Designing a minibinder against 40S ribosomal protein S7

A helical proline, flanked by a valine and a glutamine, is the landmark of this site on 40S ribosomal protein S7, part of the small subunit of the eukaryotic ribosome. All structures and effects described here come from computation, and none is an experimental measurement.

Target sequence: MSIATKILRTANAPTTSPDETETSVAQALLDLENNVPELKAELRPLQISAAREVDVRGGKKAIVVFVPVPQVKAYRKVQQRLTRELEKKFSDRHVVFVAQRRMLSRPTRNSRTKQKRPRSRTLTNVHEKILEDLVFPTDITGKRTRVATDGSKLLKVFLDPKDATSLEYKLDSFSSVYRRLTGKDVVFEFPTAQE

Starting binder, 93 residues: NKEEKKIVKYFIQRIKQIAANIKLFEEDDDDDFKEENILYAEERIKELEELLKELKKKSKKLDRKDFEKLLKKIKKLKKKLRKILKKLKKRRQ

This is the structural model for those sequences.
Amino acid sequence: MSIATKILRTANAPTTSPDETETSVAQALLDLENNVPELKAELRPLQISAAREVDVRGGKKAIVVFVPVPQVKAYRKVQQRLTRELEKKFSDRHVVFVAQRRMLSRPTRNSRTKQKRPRSRTLTNVHEKILEDLVFPTDITGKRTRVATDGSKLLKVFLDPKDATSLEYKLDSFSSVYRRLTGKDVVFEFPTAQE
Amino acid sequence: NKEEKKIVKYFIQRIKQIAANIKLFEEDDDDDFKEENILYAEERIKELEELLKELKKKSKKLDRKDFEKLLKKIKKLKKKLRKILKKLKKRRQ
């Protein structure tokens, strides 16, 4: 089987040939499918739409794996195991999965389109879905927006404290990926028991 | 023979991959991304058409029964996807 069978360009994905990062991720998926019998059936239908490296604070990098929207539920079934295996293969990198979603532009005063865009494709909704993808399997328990005195905004996202041990080491990667994908600043926190 | 068995195994694996992919697609009931679903189905049809071309190129290396069995499986999947695509486009209107 070729790595070409593991890459499916969906809308908004690059139309170019796979780059080095995308090739490496696709090859890792094939290797796991062929070499790990427990994953073979679950990985067989899975593909990526794209993959991108993102710089994280402290000189670390993260790999963002963009997955086709119809495959998201299937990825979630194996995502924890798959993340662990991929991070073994790509040492020094955190691996995150984000669905490749189409986003429709906000109509301008000069726009004459008569069809109302679905809420699922608004900028706000797509950005919210990215947050949910980043922190999976943890749920977001709350969000707060802080506005600094200079007008800049910081989104605080609160996560379930039960997952602190498993996610705490990735929070900087989540923030860096979110900023790269959306241009917005975010901080992830686990509420303390004293609250 | 050994070469023929490798060819049959390759096509069975490709058919299994695409069939499993279609099954996940059918189980996804999220209407919010209908246009993505249309594009997804179109890419799957294109993939099946390419697989048919590959199979026809290998026709002389395959037993007639194996060739016809694989051809029937691929055409059945393609027909299934065309029904799904037609249904998706109809709801779009």

The binder presents two helices to the target. Each design mutates the parent, meaning the best binder so far, and is compared with it.

1. Would the E35M variant be a stronger or a weaker candidate for binding the target? Result: Neither; it is predicted to be equivalent. E35, in the binder's second helix, only grazes target R102 and R121. Methionine lies against R121, while binder D32 loses its backbone hydrogen bond to that arginine. The gain and loss may cancel, and the parent stays.

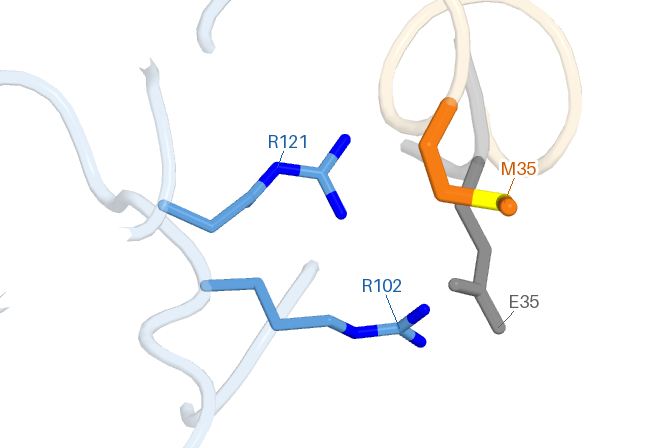
E35M beside target R102 and R121, with the old side chain gray, the new one orange and the target's residues blue. These views use one predicted model apiece and draw its polar contacts as dashes; the description keeps to bonds found in a majority of the models.

2. How does E35P rate as a change to binding? Result: Harmful, the prediction says. The faint contacts with target R102 and R121 give way to a complex that cannot be modelled reliably. Since methionine is tolerated here, the likely problem is the backbone: proline lacks the amide hydrogen that a helix needs. E35 stays.

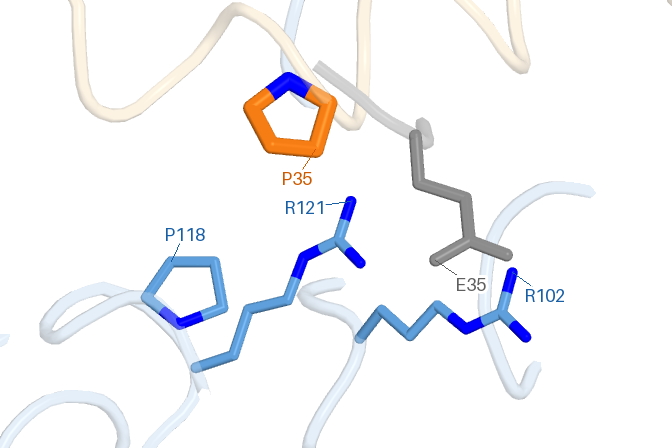
E35P with target R102, P118 and R121.

3. Suppose we claim that K16W would impair recognition of the target. True? Result: True, recognition is predicted to suffer. K16, in the binder's first helix, rests against target R44, and with tryptophan the binder finds no dependable placement. A rigid ring may fit less easily than a flexible lysine, though no contact shows this. K16 stays.

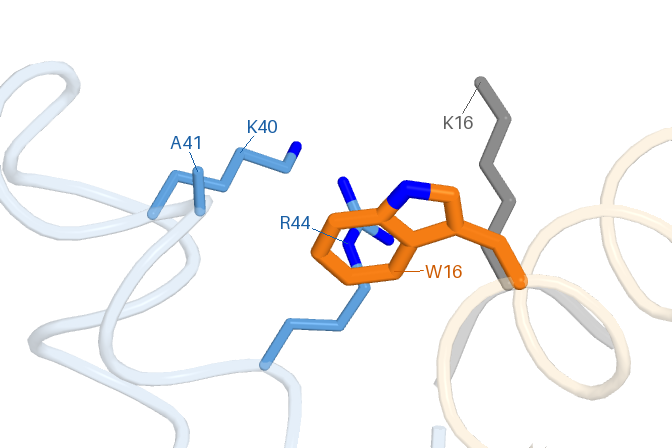
K16W, overlaid on the parent's pose, with target K40, A41 and R44.

4. What does L39D do to binding? Result: It enhances predicted binding. L39, in the second helix, hardly reaches target A11 and R102, whereas aspartate forms salt bridges with R102 and R121. The binder shifts, bringing its L24 to target Q71 and its D30 to target K73, while the first helix gives up contacts with target T5 and R44. An acid plausibly suits this arginine-rich patch better than leucine does. This design becomes the parent.

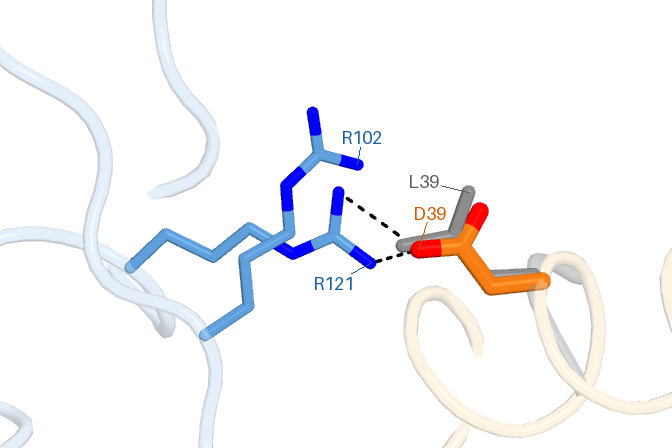
L39D with target R102 and R121, the old binder overlaid on the new pose.

5. Which word fits the F25Y variant's binding, stronger or weaker? Result: Weaker, and by a wide predicted margin. F25, in the first helix, sits against target P70, but the tyrosine variant has no trustworthy pose. The added hydroxyl may be crowded or lack a polar partner, although that is only an inference. F25 stays.

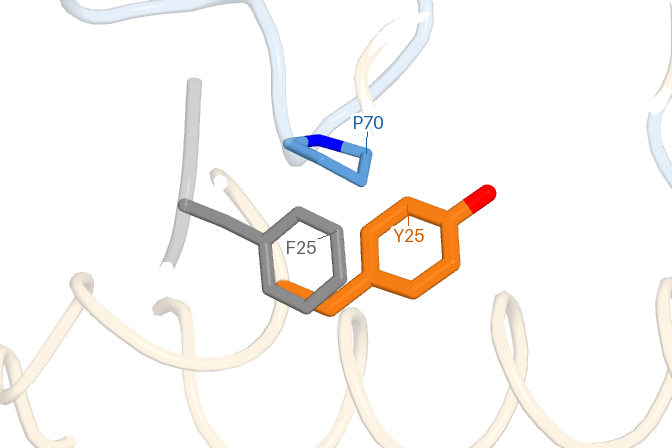
F25Y beside target P70.

6. Would E43Q make a stronger or a weaker candidate? Result: Neither; the two look equivalent in the model. E43, in the second helix, hydrogen-bonds to the backbone of target A11. Glutamine bonds to the backbone of R9 instead and leans on L8. The first helix regains target T5, but binder D30 loses its salt bridge to target K73. The charge at 43 seems dispensable, and the parent stays.

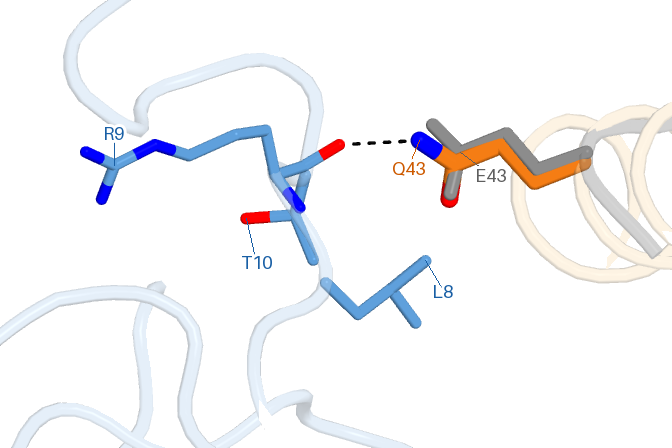
E43Q with target L8, R9 and T10, the old binder overlaid on the new pose.

7. How would you rate Y40F? Result: Beneficial, by the prediction. Y40, in the second helix, lies against target L8 and P70 and hydrogen-bonds to Q71. Phenylalanine gives up that bond, keeps L8 and P70, and also reaches T10. A hydrogen bond must repay the cost of shedding water, and this largely nonpolar spot may prefer a plain ring. Y40F is carried forward.

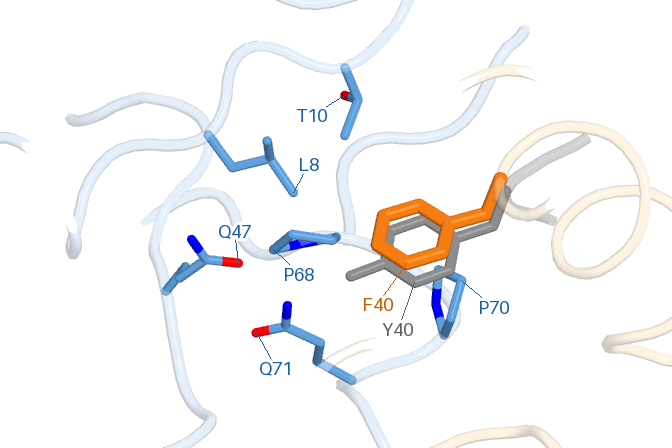
Y40F among target L8, T10, Q47, P68, P70 and Q71.

8. E36Y would impair recognition of the target: true? Result: Not true; recognition is predicted to improve. E36, in the second helix, touches target V69, hydrogen-bonds to the backbone of R102 and pairs with R121. Tyrosine keeps V69 and the backbone bond, adds another to the backbone of S120, and lies against R101 and R121. The broad ring and its hydroxyl apparently outweigh the loss of both the E36 salt bridge and the one from binder D39 to target R102. E36Y joins the parent.

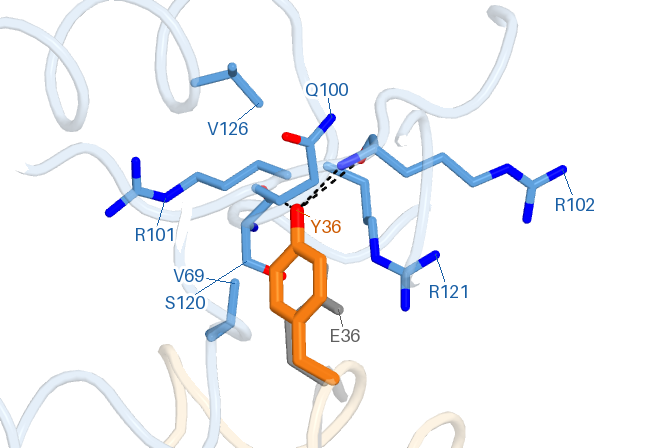
E36Y among target V69, Q100, R101, R102, S120, R121 and V126.

9. What does Q17M/L24I/F33E do to binding? Result: It sharply impairs predicted binding. In the first helix, M17 settles against target Q47 where glutamine made only glancing contacts, and I24 trades target P45 and Q71 for P70. In the second, E33 keeps target V69, reaches K129 and pairs with R101, but abandons V72 and K73. Binder F25 and D30 also lose their partners. New salt bridges may be poor compensation for disturbed packing, but no single mutation can be blamed. None is kept.

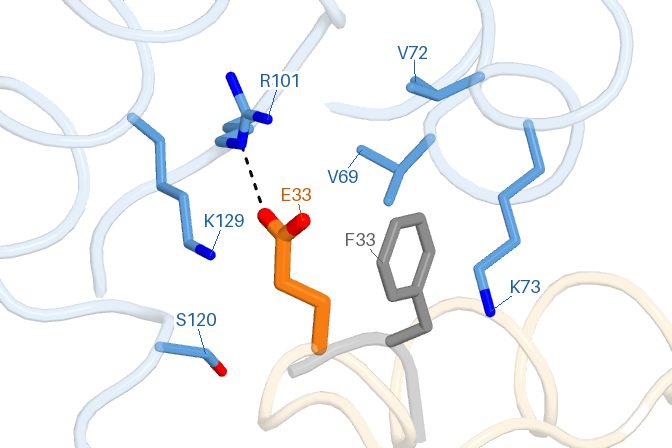
F33E with target V69, V72, K73, R101, S120 and K129.

10. Stronger or weaker: which describes R92L? Result: Weaker, as computed. R92, in the binder's tail, just brushes target Q115, and leucine makes no lasting contact. Binder D39 even recovers its salt bridge to target R102, so the contacts do not explain the decline. R92 stays.

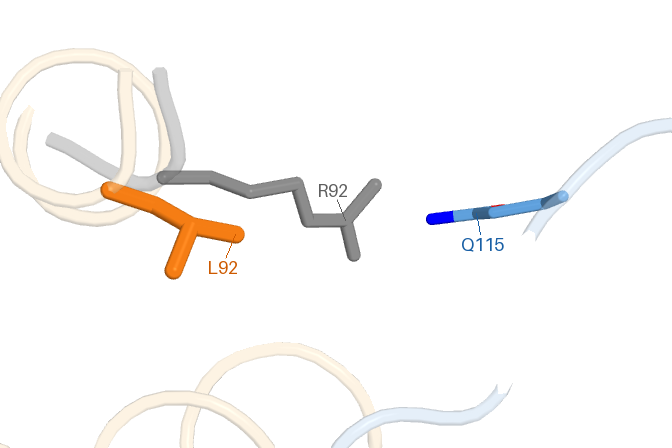
R92L near target Q115.

11. Would A20R/N37D/R44Y be a stronger or a weaker candidate? Result: Far weaker, the model suggests. In the parent, A20 of the first helix rests on target P45, while in the second helix N37 skims target P70 and the binder's own R44 lies against target L8. The variant cannot be placed with confidence. Crowding at P45 is one possibility, but the mutations cannot be separated, and all are dropped.

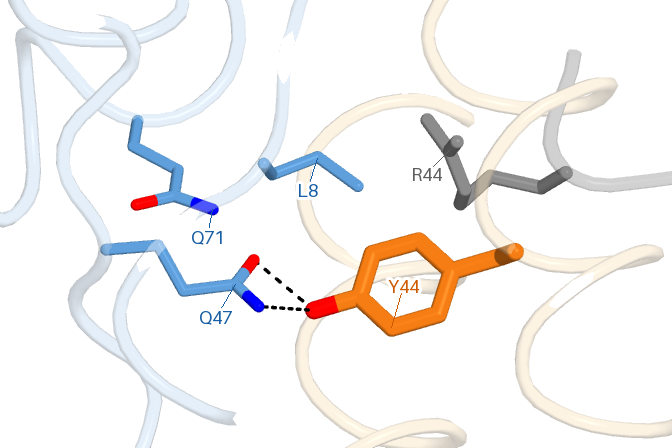
The binder's R44Y with target L8, Q47 and Q71.

12. How does D28Y rate? Result: Very harmful to predicted binding. D28, in the loop between the two helices, forms a salt bridge with target K73. Tyrosine finds no stable partner, and binder D30 also stops resting against K73. Binder D32 gains a salt bridge to target R119, apparently too little to replace an acid beside that lysine. D28 stays.

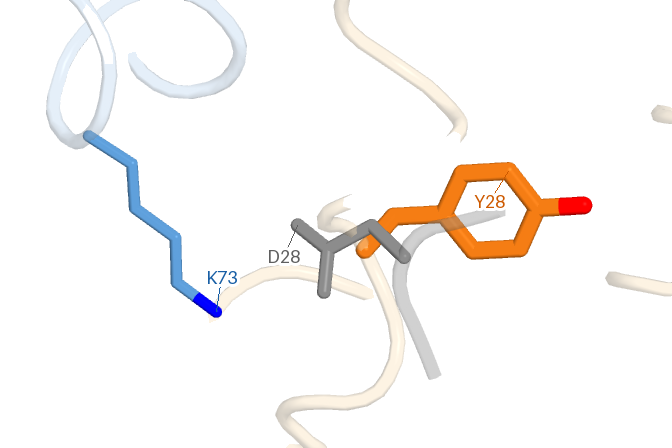
D28Y beside target K73.

13. Is it true that N21Q/D30E/D32E would impair recognition? Result: Not true; modelled recognition improves. Each side chain grows by a methylene. In the first helix, Q21 keeps asparagine's hydrogen bond to target Q47, and also touches P45 and bonds to its backbone. E30 and E32 preserve the salt bridges to target K73 and K129. Binder R14 gains target M1 and T5, although binder F25, F33 and Y36 each give up a contact and binder K16 nears the like charge of target R44. Glutamine's reach is an attractive explanation, but the credit belongs to the set, which becomes the parent.

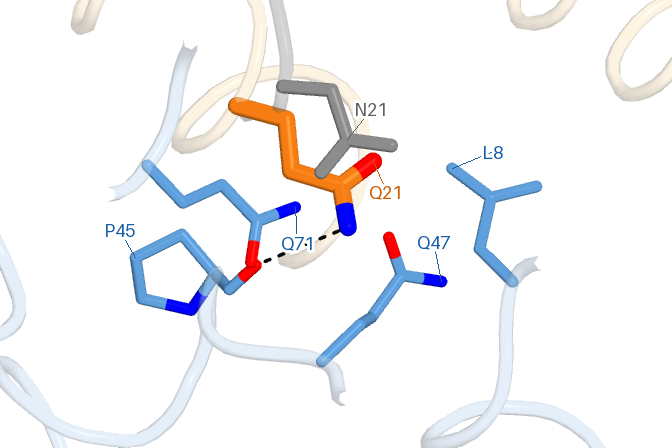
N21Q with target L8, P45, Q47 and Q71.

14. What does A20V do to binding? Result: It impairs binding in the prediction. Valine rests on target P45 just as alanine does, but binder R14 loses target M1 and T5, and binder E43 loses target L8, despite some new contacts elsewhere. The branched side chain may nudge the first helix out of place. A20 stays.

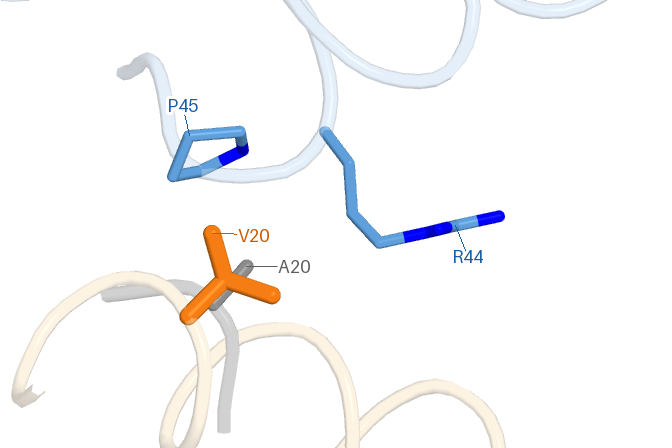
A20V against target R44 and P45.

15. Which word suits Q21I/E35A/N37Y, stronger or weaker? Result: Much weaker, as predicted binding goes. I21 still touches target P45 but cannot make glutamine's hydrogen bonds to the P45 backbone and Q47. A35 remains marginal, and Y37 presses against target P70, which asparagine only skimmed. Binder L24 loses target Q71, and binder Y36 stops lying against target R102. The missing hydrogen bonds are a plausible cause, though not an isolated one. The parent stays.

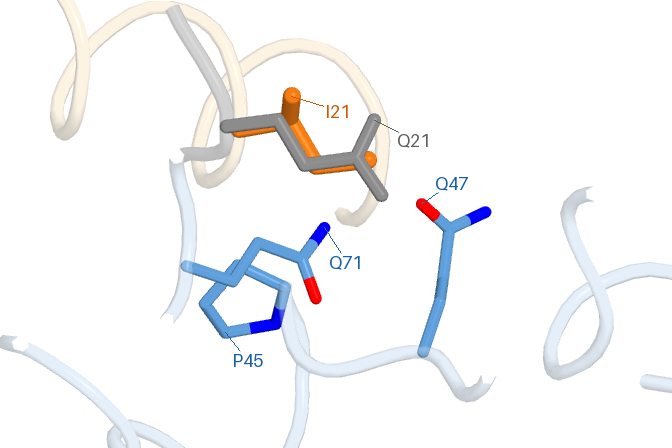
Q21I with target P45, Q47 and Q71.

16. Would A20G give a stronger or a weaker candidate? Result: Neither; it is computed to be about equivalent. Glycine keeps only a trace of alanine's contact with target P45, while binder Q17 gains a hydrogen bond to the backbone of target R44. Taken with valine, this suggests that smallness matters more here than the methyl contact. The parent keeps A20.

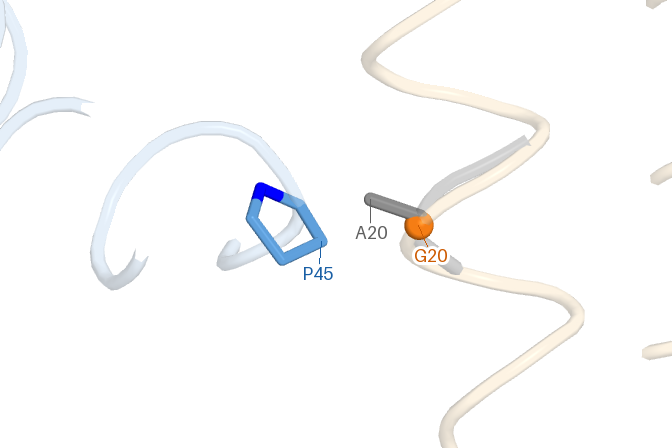
A20G beside target P45.

17. How would you rate E32I? Result: Neutral, by the prediction. E32, early in the second helix, pairs with target K129, whereas isoleucine only grazes S120. Binder E30 also loses its salt bridge to target K73, but binder E27 and E35 gain bridges to target K77 and R102. These exposed charge pairs may be partly interchangeable. The parent stays.

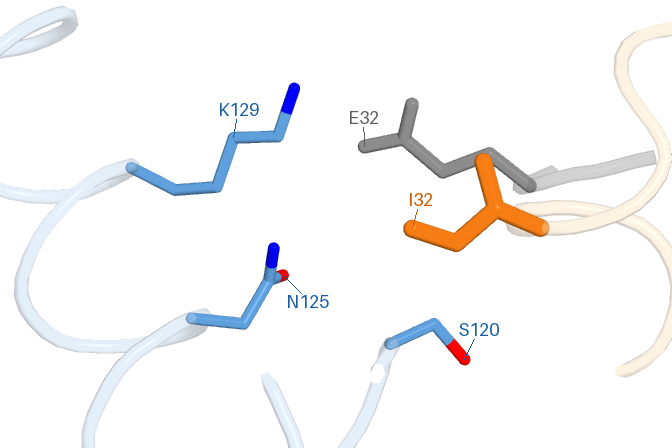
E32I with target S120, N125 and K129.

The best binder is design 13, which carries N21Q/D30E/D32E/E36Y/L39D/Y40F. It is predicted to bind far better than the starting binder, and its interface is modelled with confidence.

Final sequence: NKEEKKIVKYFIQRIKQIAAQIKLFEEDDEDEFKEYNIDFAEERIKELEELLKELKKKSKKLDRKDFEKLLKKIKKLKKKLRKILKKLKKRRQ

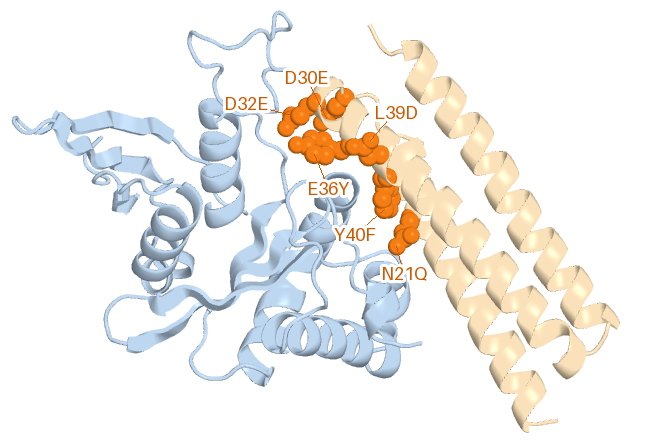
The final complex, with the target pale blue, the binder pale orange and the side chains that differ from the start as orange spheres.

So what does this target want? The predictions favor an aromatic center on the binder's second helix: phenylalanine at 40 against target L8 and P70, and tyrosine at 36 across target V69, P70, R101 and R102, bonded to the R102 backbone. Binder F33 lies alongside on target V69 and K73, though it is never varied alone. Around this center they favor acids facing the target's basic residues, above all D39 at R102 and D28 at K73. The acids at 30 and 32 seem more negotiable. On the first helix, the favored arrangement has a small residue at 20 against target P45 and, with less certainty, a glutamine at 21 bonding to the P45 backbone and Q47.

The predictions argue against proline at binder position 35, tryptophan at 16, valine at 20, tyrosine at 25 or 28, and, for reasons that remain unclear, leucine at 92.